Substitutions in a minibinder against a Sigma-70 family RNA polymerase sigma factor

The target is an RNA polymerase sigma factor of the Sigma-70 family from Hyphomicrobiales, possibly a single domain of it.

Target sequence: MIDMSRSGDLQAEIVSLIPALRAFARTFHRNSVDAEDLVQETLTKALANLGQFDPGTRMKSWLFTIMRNTFCTKFRIAKREAPGSKKCVSGSGVELPSQE

Starting binder sequence: MTRREELEELLRDNTEAIRPTSAFLFRMEAEADEGERAAVRELRLNFARNSRELIREIRERIAA

In silico complex, binder last:
Amino acid sequence: MIDMSRSGDLQAEIVSLIPALRAFARTFHRNSVDAEDLVQETLTKALANLGQFDPGTRMKSWLFTIMRNTFCTKFRIAKREAPGSKKCVSGSGVELPSQE
Amino acid sequence: MTRREELEELLRDNTEAIRPTSAFLFRMEAEADEGERAAVRELRLNFARNSRELIREIRERIAA
């Protein structure tokens, strides 16, 4: 069980790292709307999973890993749920068509 | 902390995040189905290009 004081400290650390997350999101999405959506989803997952954060590791590394996994996992999940497959979207900010 | 020091920390943080992410995307490409490997390769190349542009932008702001 996470100590309430420790949980608040972790949340504050996450908030302090939002500028770094915004910058990193741009490596996945050139479109600012898509990049901000990725940041929001990353934060939602991080806050929901604070109990899994390993204090022996750096918060920055954990958050960047969540963002990468979020981006690539959505590609894989959409690919498996759609008839045929979809590509992982990156780069220009334009979504690649599914199955193309 | 000065504005310059904030930008230098941002540069370090993103530079350190890019390497393991690039390695992950190479692995994802190697494990991709043959029909989807080209798409994952395009993703990896786009990530590399976007990463280079981001790092250059941060460095330019530090120098300004």
């Amino acid at each position: 069980m996470i100590d309430m004081s420790r949980s608040g400290d972790l949340q504050a650390e996450i908030v302090s790292l939002i500028p770094a997350l915004r910058a990193f999101a741009r490596t996945f999405h050139r479109n600012s709307v898509d990049a901000e959506d990725l940041v929001q989803e990353t934060l939602t997952k991080a806050l929901a999973n604070l109990g899994q954060f390993d204090p022996g590791t750096r918060m920055k590394s954990w958050l960047f890993t969540i963002m990468r996994n979020t981006f690539c996992t959505k590609f894989r999940i959409a690919k498996r749920e759609a008839p045929g497959s979809k590509k992982c979207v990156s780069g220009s900010g334009v979504e690649l068509p599914s199955q193309e | 902390m000065t504005r310059r020091e904030e930008l230098e920390e941002l540069l370090r943080d993103n530079t350190e995040a890019i390497r393991p992410t690039s390695a992950f995307l190479f692995r994802m490409e190697a494990e991709a189905d043959e029909g989807e490997r080209a798409a994952v390769r395009e993703l990896r190349l786009n990530f590399a290009r976007n990463s280079r542009e981001l790092i250059r932008e941060i460095r330019e702001r530090i120098a300004a």

Every structure and outcome here comes from computational prediction, and no affinity has been measured.

Candidate 1. Relative to the starting design, which serves as the first template, L10Y with N46H is predicted to weaken the association greatly. In binder helix 1, L10 rests against target A20 and A23, while N46 in helix 2 only grazes target T27. The variant cannot be placed reliably on the target, so its contacts are unknown. Tyrosine may be too bulky for a spot that suits leucine, but the histidine could also be responsible.

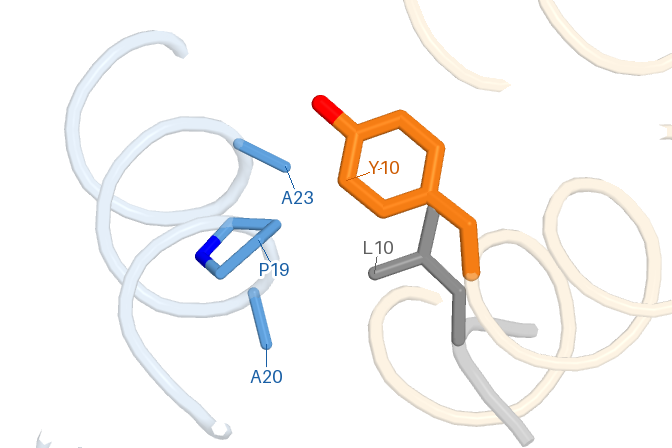
L10Y beside target P19, A20 and A23, with the old side chain in gray, the new one in orange and target residues in blue. Here and below, any dashes link polar atoms that lie close in one sampled model; the discussion ignores those that don't recur across predictions.

Candidate 2. In the computational screen, N14W with E53Q is predicted to weaken binding sharply. Binder N14, in helix 1, hydrogen-bonds to the backbone of target F24, and binder E53, in helix 2, forms a salt bridge with target R30. Again no dependable arrangement of the complex emerges. A large indole replacing a small amide might crowd the interface, and glutamine lacks the charge to pair with arginine, but the two effects cannot be separated.

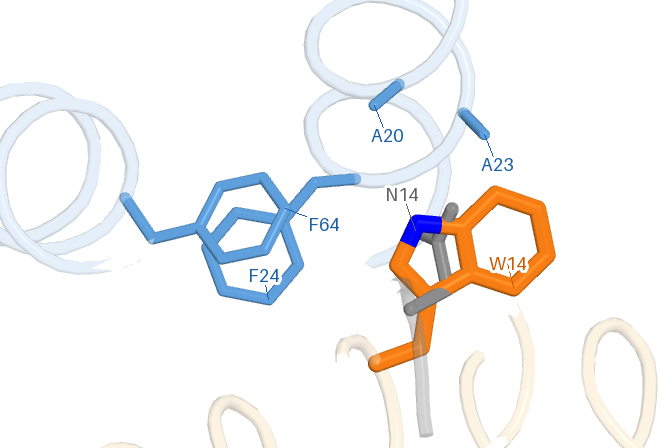
N14W with target A20, A23, F24 and F64.

Candidate 3. The takeaway for N14L is that predicted binding improves. The hydrogen bond to the target backbone gives way to leucine packing against target A23 and F24. Elsewhere, binder L54 gains contact with target R26, and binder E16 loses its salt bridge with target R58. The likely lesson is that this nonpolar patch is better served by a medium-sized hydrophobic side chain than by an amide, even one that makes a hydrogen bond. N14L enters the template.

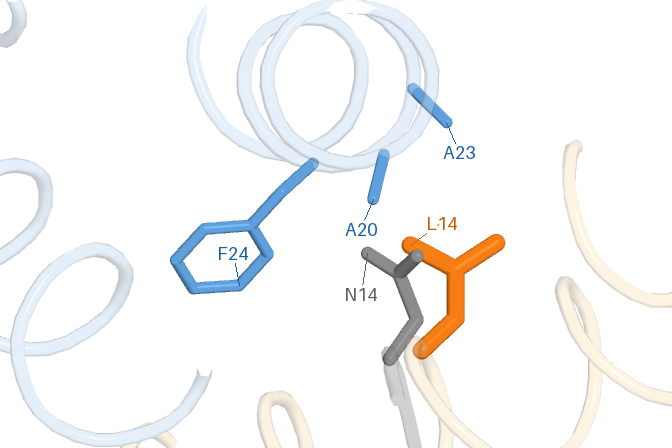
N14L with target A20, A23 and F24.

Candidate 4. The G35Q variant seems, by prediction, to bind about as strongly as the template. Binder G35, in helix 2, lies just within reach of target K79, and the glutamine merely brushes target K86. Neither residue engages the target much, which probably explains the indifference. G35 stays.

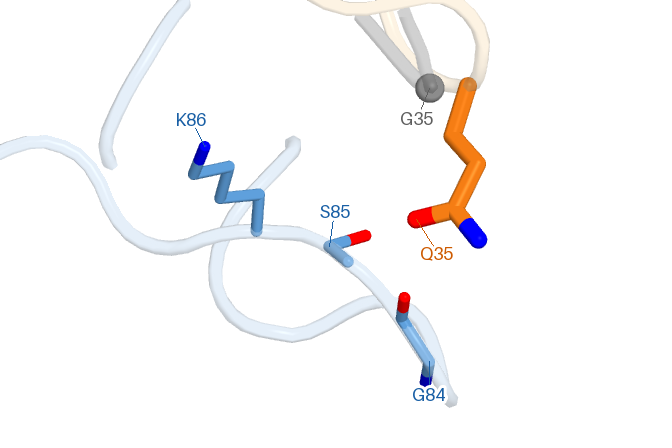
G35Q near target G84, S85 and K86.

Candidate 5. Should the binder carry A17I and T21D, its affinity is expected to fall steeply. Both positions are in helix 1. Binder A17 sits against target F24 and F64, and binder T21 against target F24, F28 and R68. The variant yields no trustworthy model of the complex. Aspartate might look like a partner for R68, but it would bring a charge among aromatic rings, while isoleucine adds branched bulk next door. Either could be costly, and neither is kept.

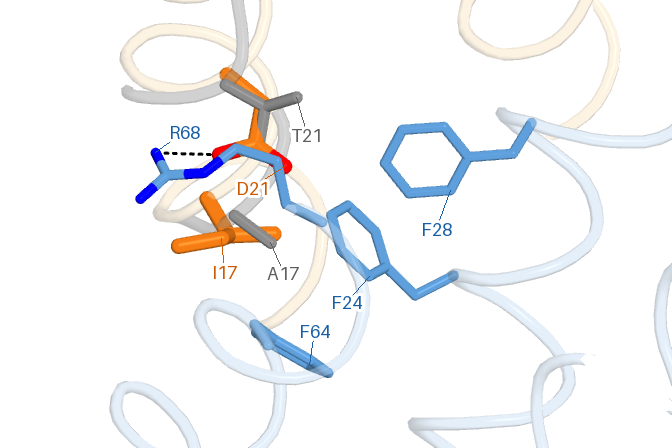
T21D and A17I with target F24, F28, F64 and R68.

Candidate 6. The computed verdict on E16R is reduced binding. In this template, binder E16 in helix 1 has no stable partner on the target. Arginine puts a positive charge close to target R58, and binder F47 loses contact with target F24. Repulsion between the arginines may contribute in this particular background, though proximity alone does not establish the cause. The template keeps E16.

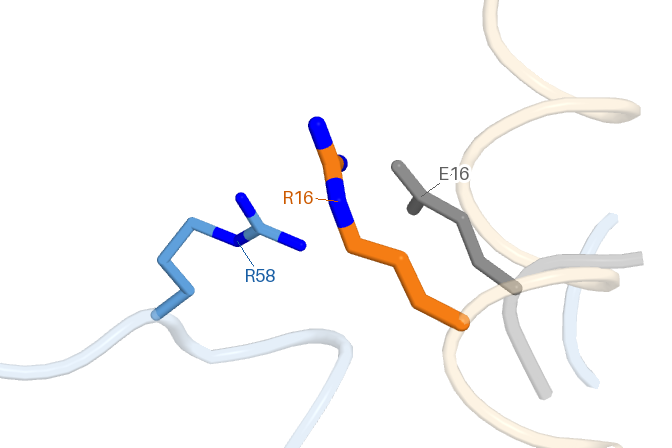
E16R near target R58.

Candidate 7. Relative to the template, A17I with S51K weakens the modelled association greatly. Isoleucine touches the same target residues as alanine, F24 and F64. In helix 2, lysine lies against target T27, which the serine hardly reached. Meanwhile binder T21 and F47 both lose contact with target F24. The larger side chains may prop the helices away from their preferred seat. A17I is common to this candidate and candidate 5, which makes it a suspect, but neither tests it alone.

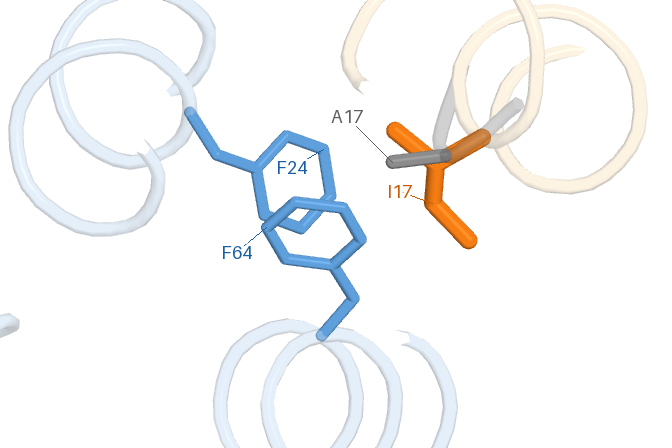
A17I with target F24 and F64.

Candidate 8. In the screen, L14W with A17G is predicted to weaken binding severely. Tryptophan keeps the leucine's contacts with target A23 and F24, reaches target T27, and hydrogen-bonds to the backbone of target A23. Glycine all but withdraws from target F24 and F64, and binder E16 regains its salt bridge with target R58. The added contacts do not account for the drop. The indole may fit poorly, the glycine may cost packing and helix stability, or the two may be a bad combination. The template is unchanged.

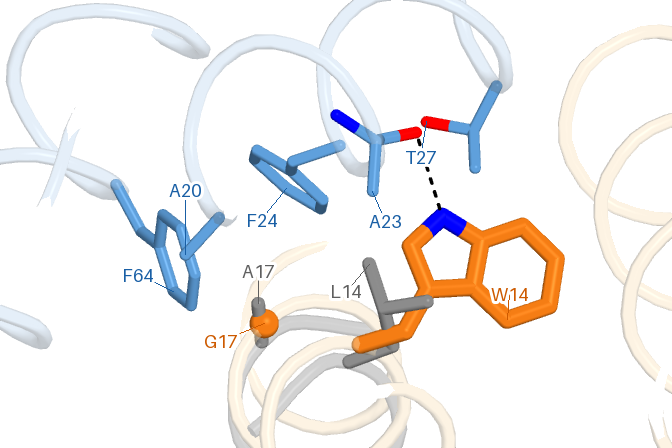
L14W and A17G with target A20, A23, F24, T27 and F64.

Candidate 9. For A17G with A39D, the takeaway is that predicted binding improves. In helix 2, binder A39 only skims target F75 and K79, whereas aspartate packs against both and forms a salt bridge with K79. Binder E16 also gains a salt bridge, with target K60. Glycine again makes only faint contact with target F24 and F64, and binder T21 and F47 lose target F24. Those same losses appear in candidate 7, so they are a poor guide to the outcome. The new charge pairs are a plausible source of the gain, but the credit belongs to the substitutions jointly. Since glycine is acceptable here, suspicion in candidate 8 shifts toward the tryptophan. A17G and A39D both join N14L in the template.

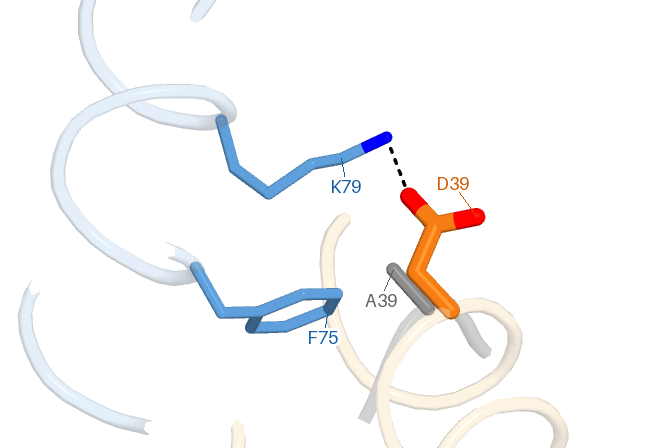
A39D with target F75 and K79.

Candidate 10. The N46S variant appears in the model to bind about as strongly as the template. Asparagine and serine both make only glancing contact with target T27 from helix 2. Exchanging small polar residues at such a marginal position presumably leaves little to gain or lose. N46 stays.

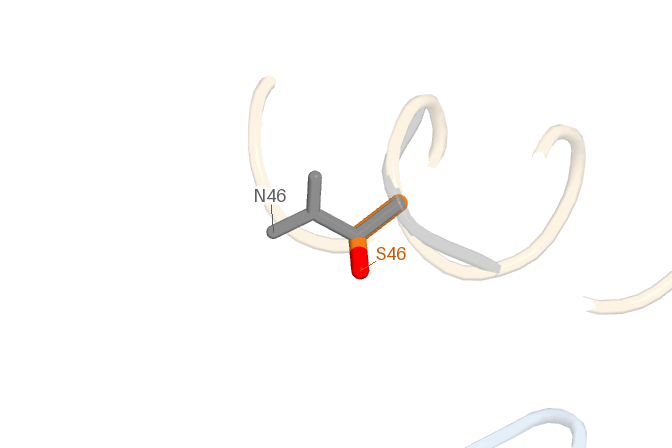
N46S, with no target residue close enough to be drawn.

Candidate 11. Should the binder carry V40F, its computed affinity falls sharply. Binder V40, in helix 2, packs against target F75. The phenylalanine lies against target R76 instead, the binder shifts on the target, and binder M28 loses its own contact with R76. An aromatic ring might seem a natural partner for F75, but the rearrangement suggests there is no room for one where the compact valine fits. V40 is retained.

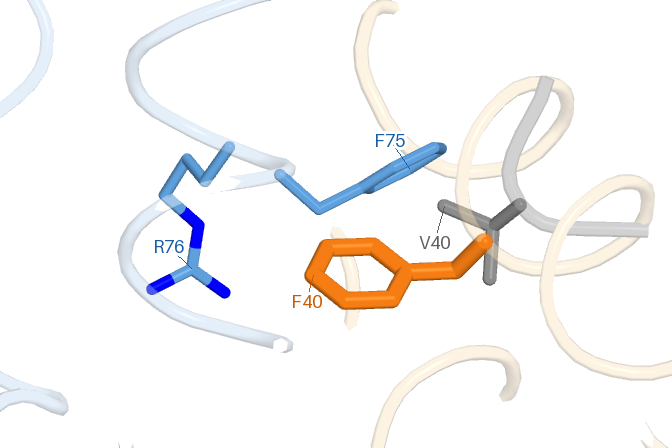
V40F with target F75 and R76.

Candidate 12. The verdict on E16R with F24Y is essentially unchanged predicted binding. Binder position 16 gives up its salt bridge with target K60, and the arginine approaches target R58. In helix 1, binder Y24 packs against target R68 and C72 just as the phenylalanine does. The like charges meet here without an evident penalty, so repulsion is at best a partial explanation for candidate 6. The pair is not carried forward.

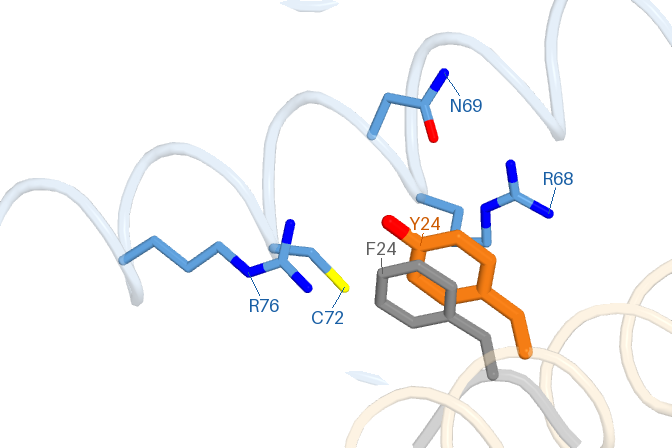
F24Y with target R68, N69, C72 and R76.

Candidate 13. Relative to the template, F24Y alone does not appreciably alter the predicted association. The binder's ring still lies against target R68 and C72, and the added hydroxyl finds no new partner. The shared aromatic ring probably supplies what this site needs. The result also argues against tyrosine having masked a cost of E16R in candidate 12. The binder keeps F24.

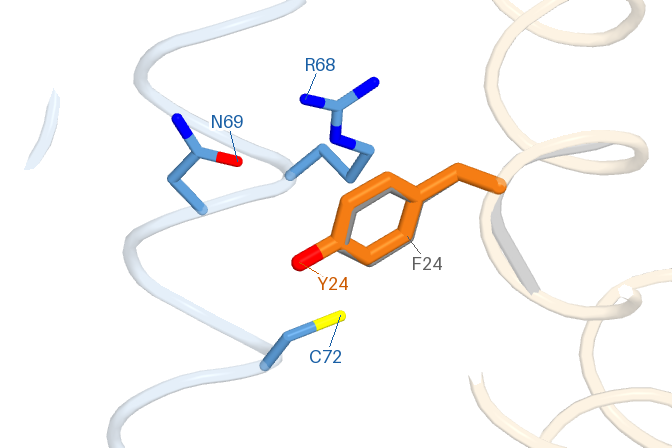
F24Y with target R68, N69 and C72.

Candidate 14. Screened alone on the current template, E16R is predicted to leave binding about the same. The salt bridge with target K60 disappears, and the arginine settles on no target residue. That bridge therefore looks dispensable, perhaps because binder D13 also pairs with K60, and it is unlikely to be the main source of the gain in candidate 9. The same substitution is harmful in candidate 6, before A17G and A39D, and the contacts do not fully explain the difference. E16 remains.

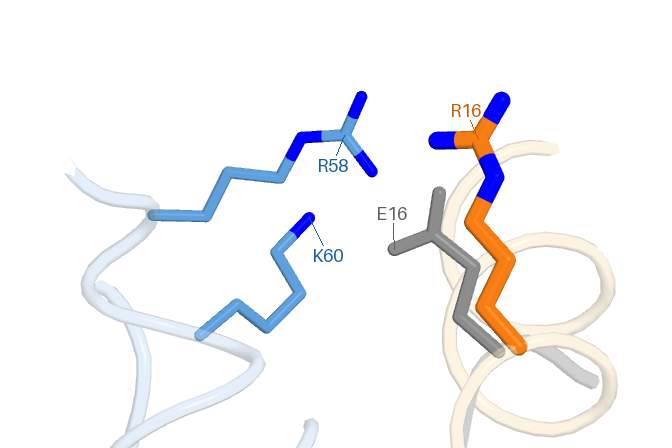
E16R with target R58 and K60.

Candidate 15. The takeaway for L54Y is that modelled binding deteriorates. Leucine and tyrosine both pack against target A23 and R26 from binder helix 2, so the contacts themselves do not reveal the cause. One inference is that a flat, more polar ring fits against the alanine and the arginine's hydrocarbon stem less well than leucine does. L54 is retained.

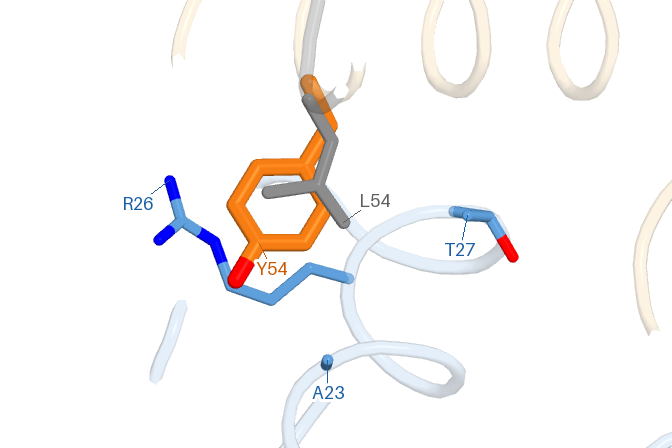
L54Y with target A23, R26 and T27.

Candidate 16. It seems from the prediction that the variant with D13Q and D39F binds far less strongly than the template. In helix 1, glutamine still touches target A20 and K60 but lacks the aspartate's salt bridge with K60. In helix 2, phenylalanine still touches target F75 and K79 but lacks the bridge with K79. Binder E16 gains some packing against K60. With packing partners preserved and the charges gone, the result suggests that pairing with these lysines matters, although the bulk of phenylalanine may also hurt and neither position is isolated. Both aspartates stay.

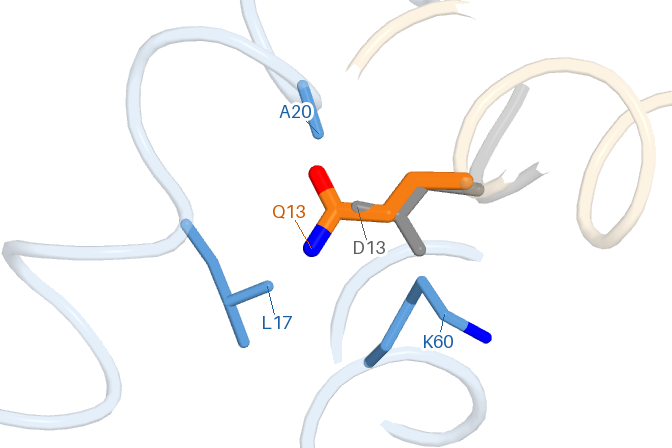
D13Q with target L17, A20 and K60.

Candidate 17. Should the binder carry F24Y and R61A, its affinity is expected to hold roughly steady. Binder Y24 once more packs against target R68 and C72. Position 61, near the end of helix 2, makes no lasting contact with the target as either arginine or alanine, which fits the lack of effect. Neither substitution is adopted.

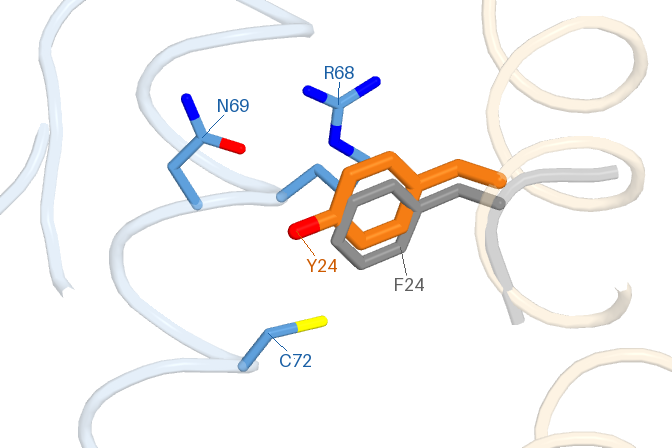
F24Y alongside target R68, N69 and C72.

The best design overall is candidate 9, which carries N14L, A17G and A39D. It is predicted to bind far better than the starting design, and its interface is modelled with confidence.

Final binder sequence: MTRREELEELLRDLTEGIRPTSAFLFRMEAEADEGERADVRELRLNFARNSRELIREIRERIAA

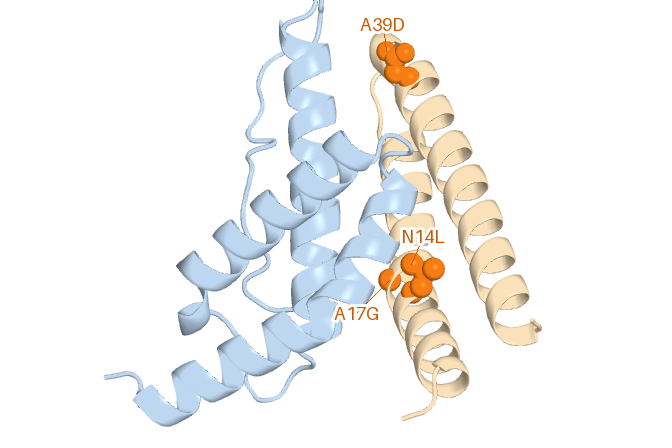
The whole final complex, with the target in pale blue, the binder in pale orange and the side chains that differ from the start as orange spheres.

Against this target, the predictions favor a closely fitted hydrophobic core. Binder L10, L14 and L54 cover the region around target A23, with L14 also reaching target F24. Leucine at position 14 is the only substitution that improves predicted binding on its own. Binder I18, T21 and F47 meet the patch formed by target T27 and F28, while binder M28, V40 and L43 gather around target F75. At binder position 24, either phenylalanine or tyrosine serves against target R68 and C72.

Around this core, the predictions favor acidic side chains facing the target's basic ones: binder D13 with target K60, D39 with K79, E53 with R30 and E57 with R26. Binder N50 adds hydrogen bonds to target R30 and the backbone of target T27. The support for these residues comes from paired substitutions or from the modelled structure alone, so their individual worth is uncertain. In the final background, position 16 can do without its acid, and the changes tried at the peripheral positions 35, 46 and 61 make little difference.

The predictions disfavor large aromatic rings in place of binder V40 or L54. On less direct evidence, they also argue against tyrosine at 10, tryptophan at 14, anything as bulky as isoleucine at 17, aspartate at 21 and removing the charges at 13 and 39 together. Overall, they favor small or medium side chains in the snug sites, with acids placed to meet the surrounding lysines and arginines.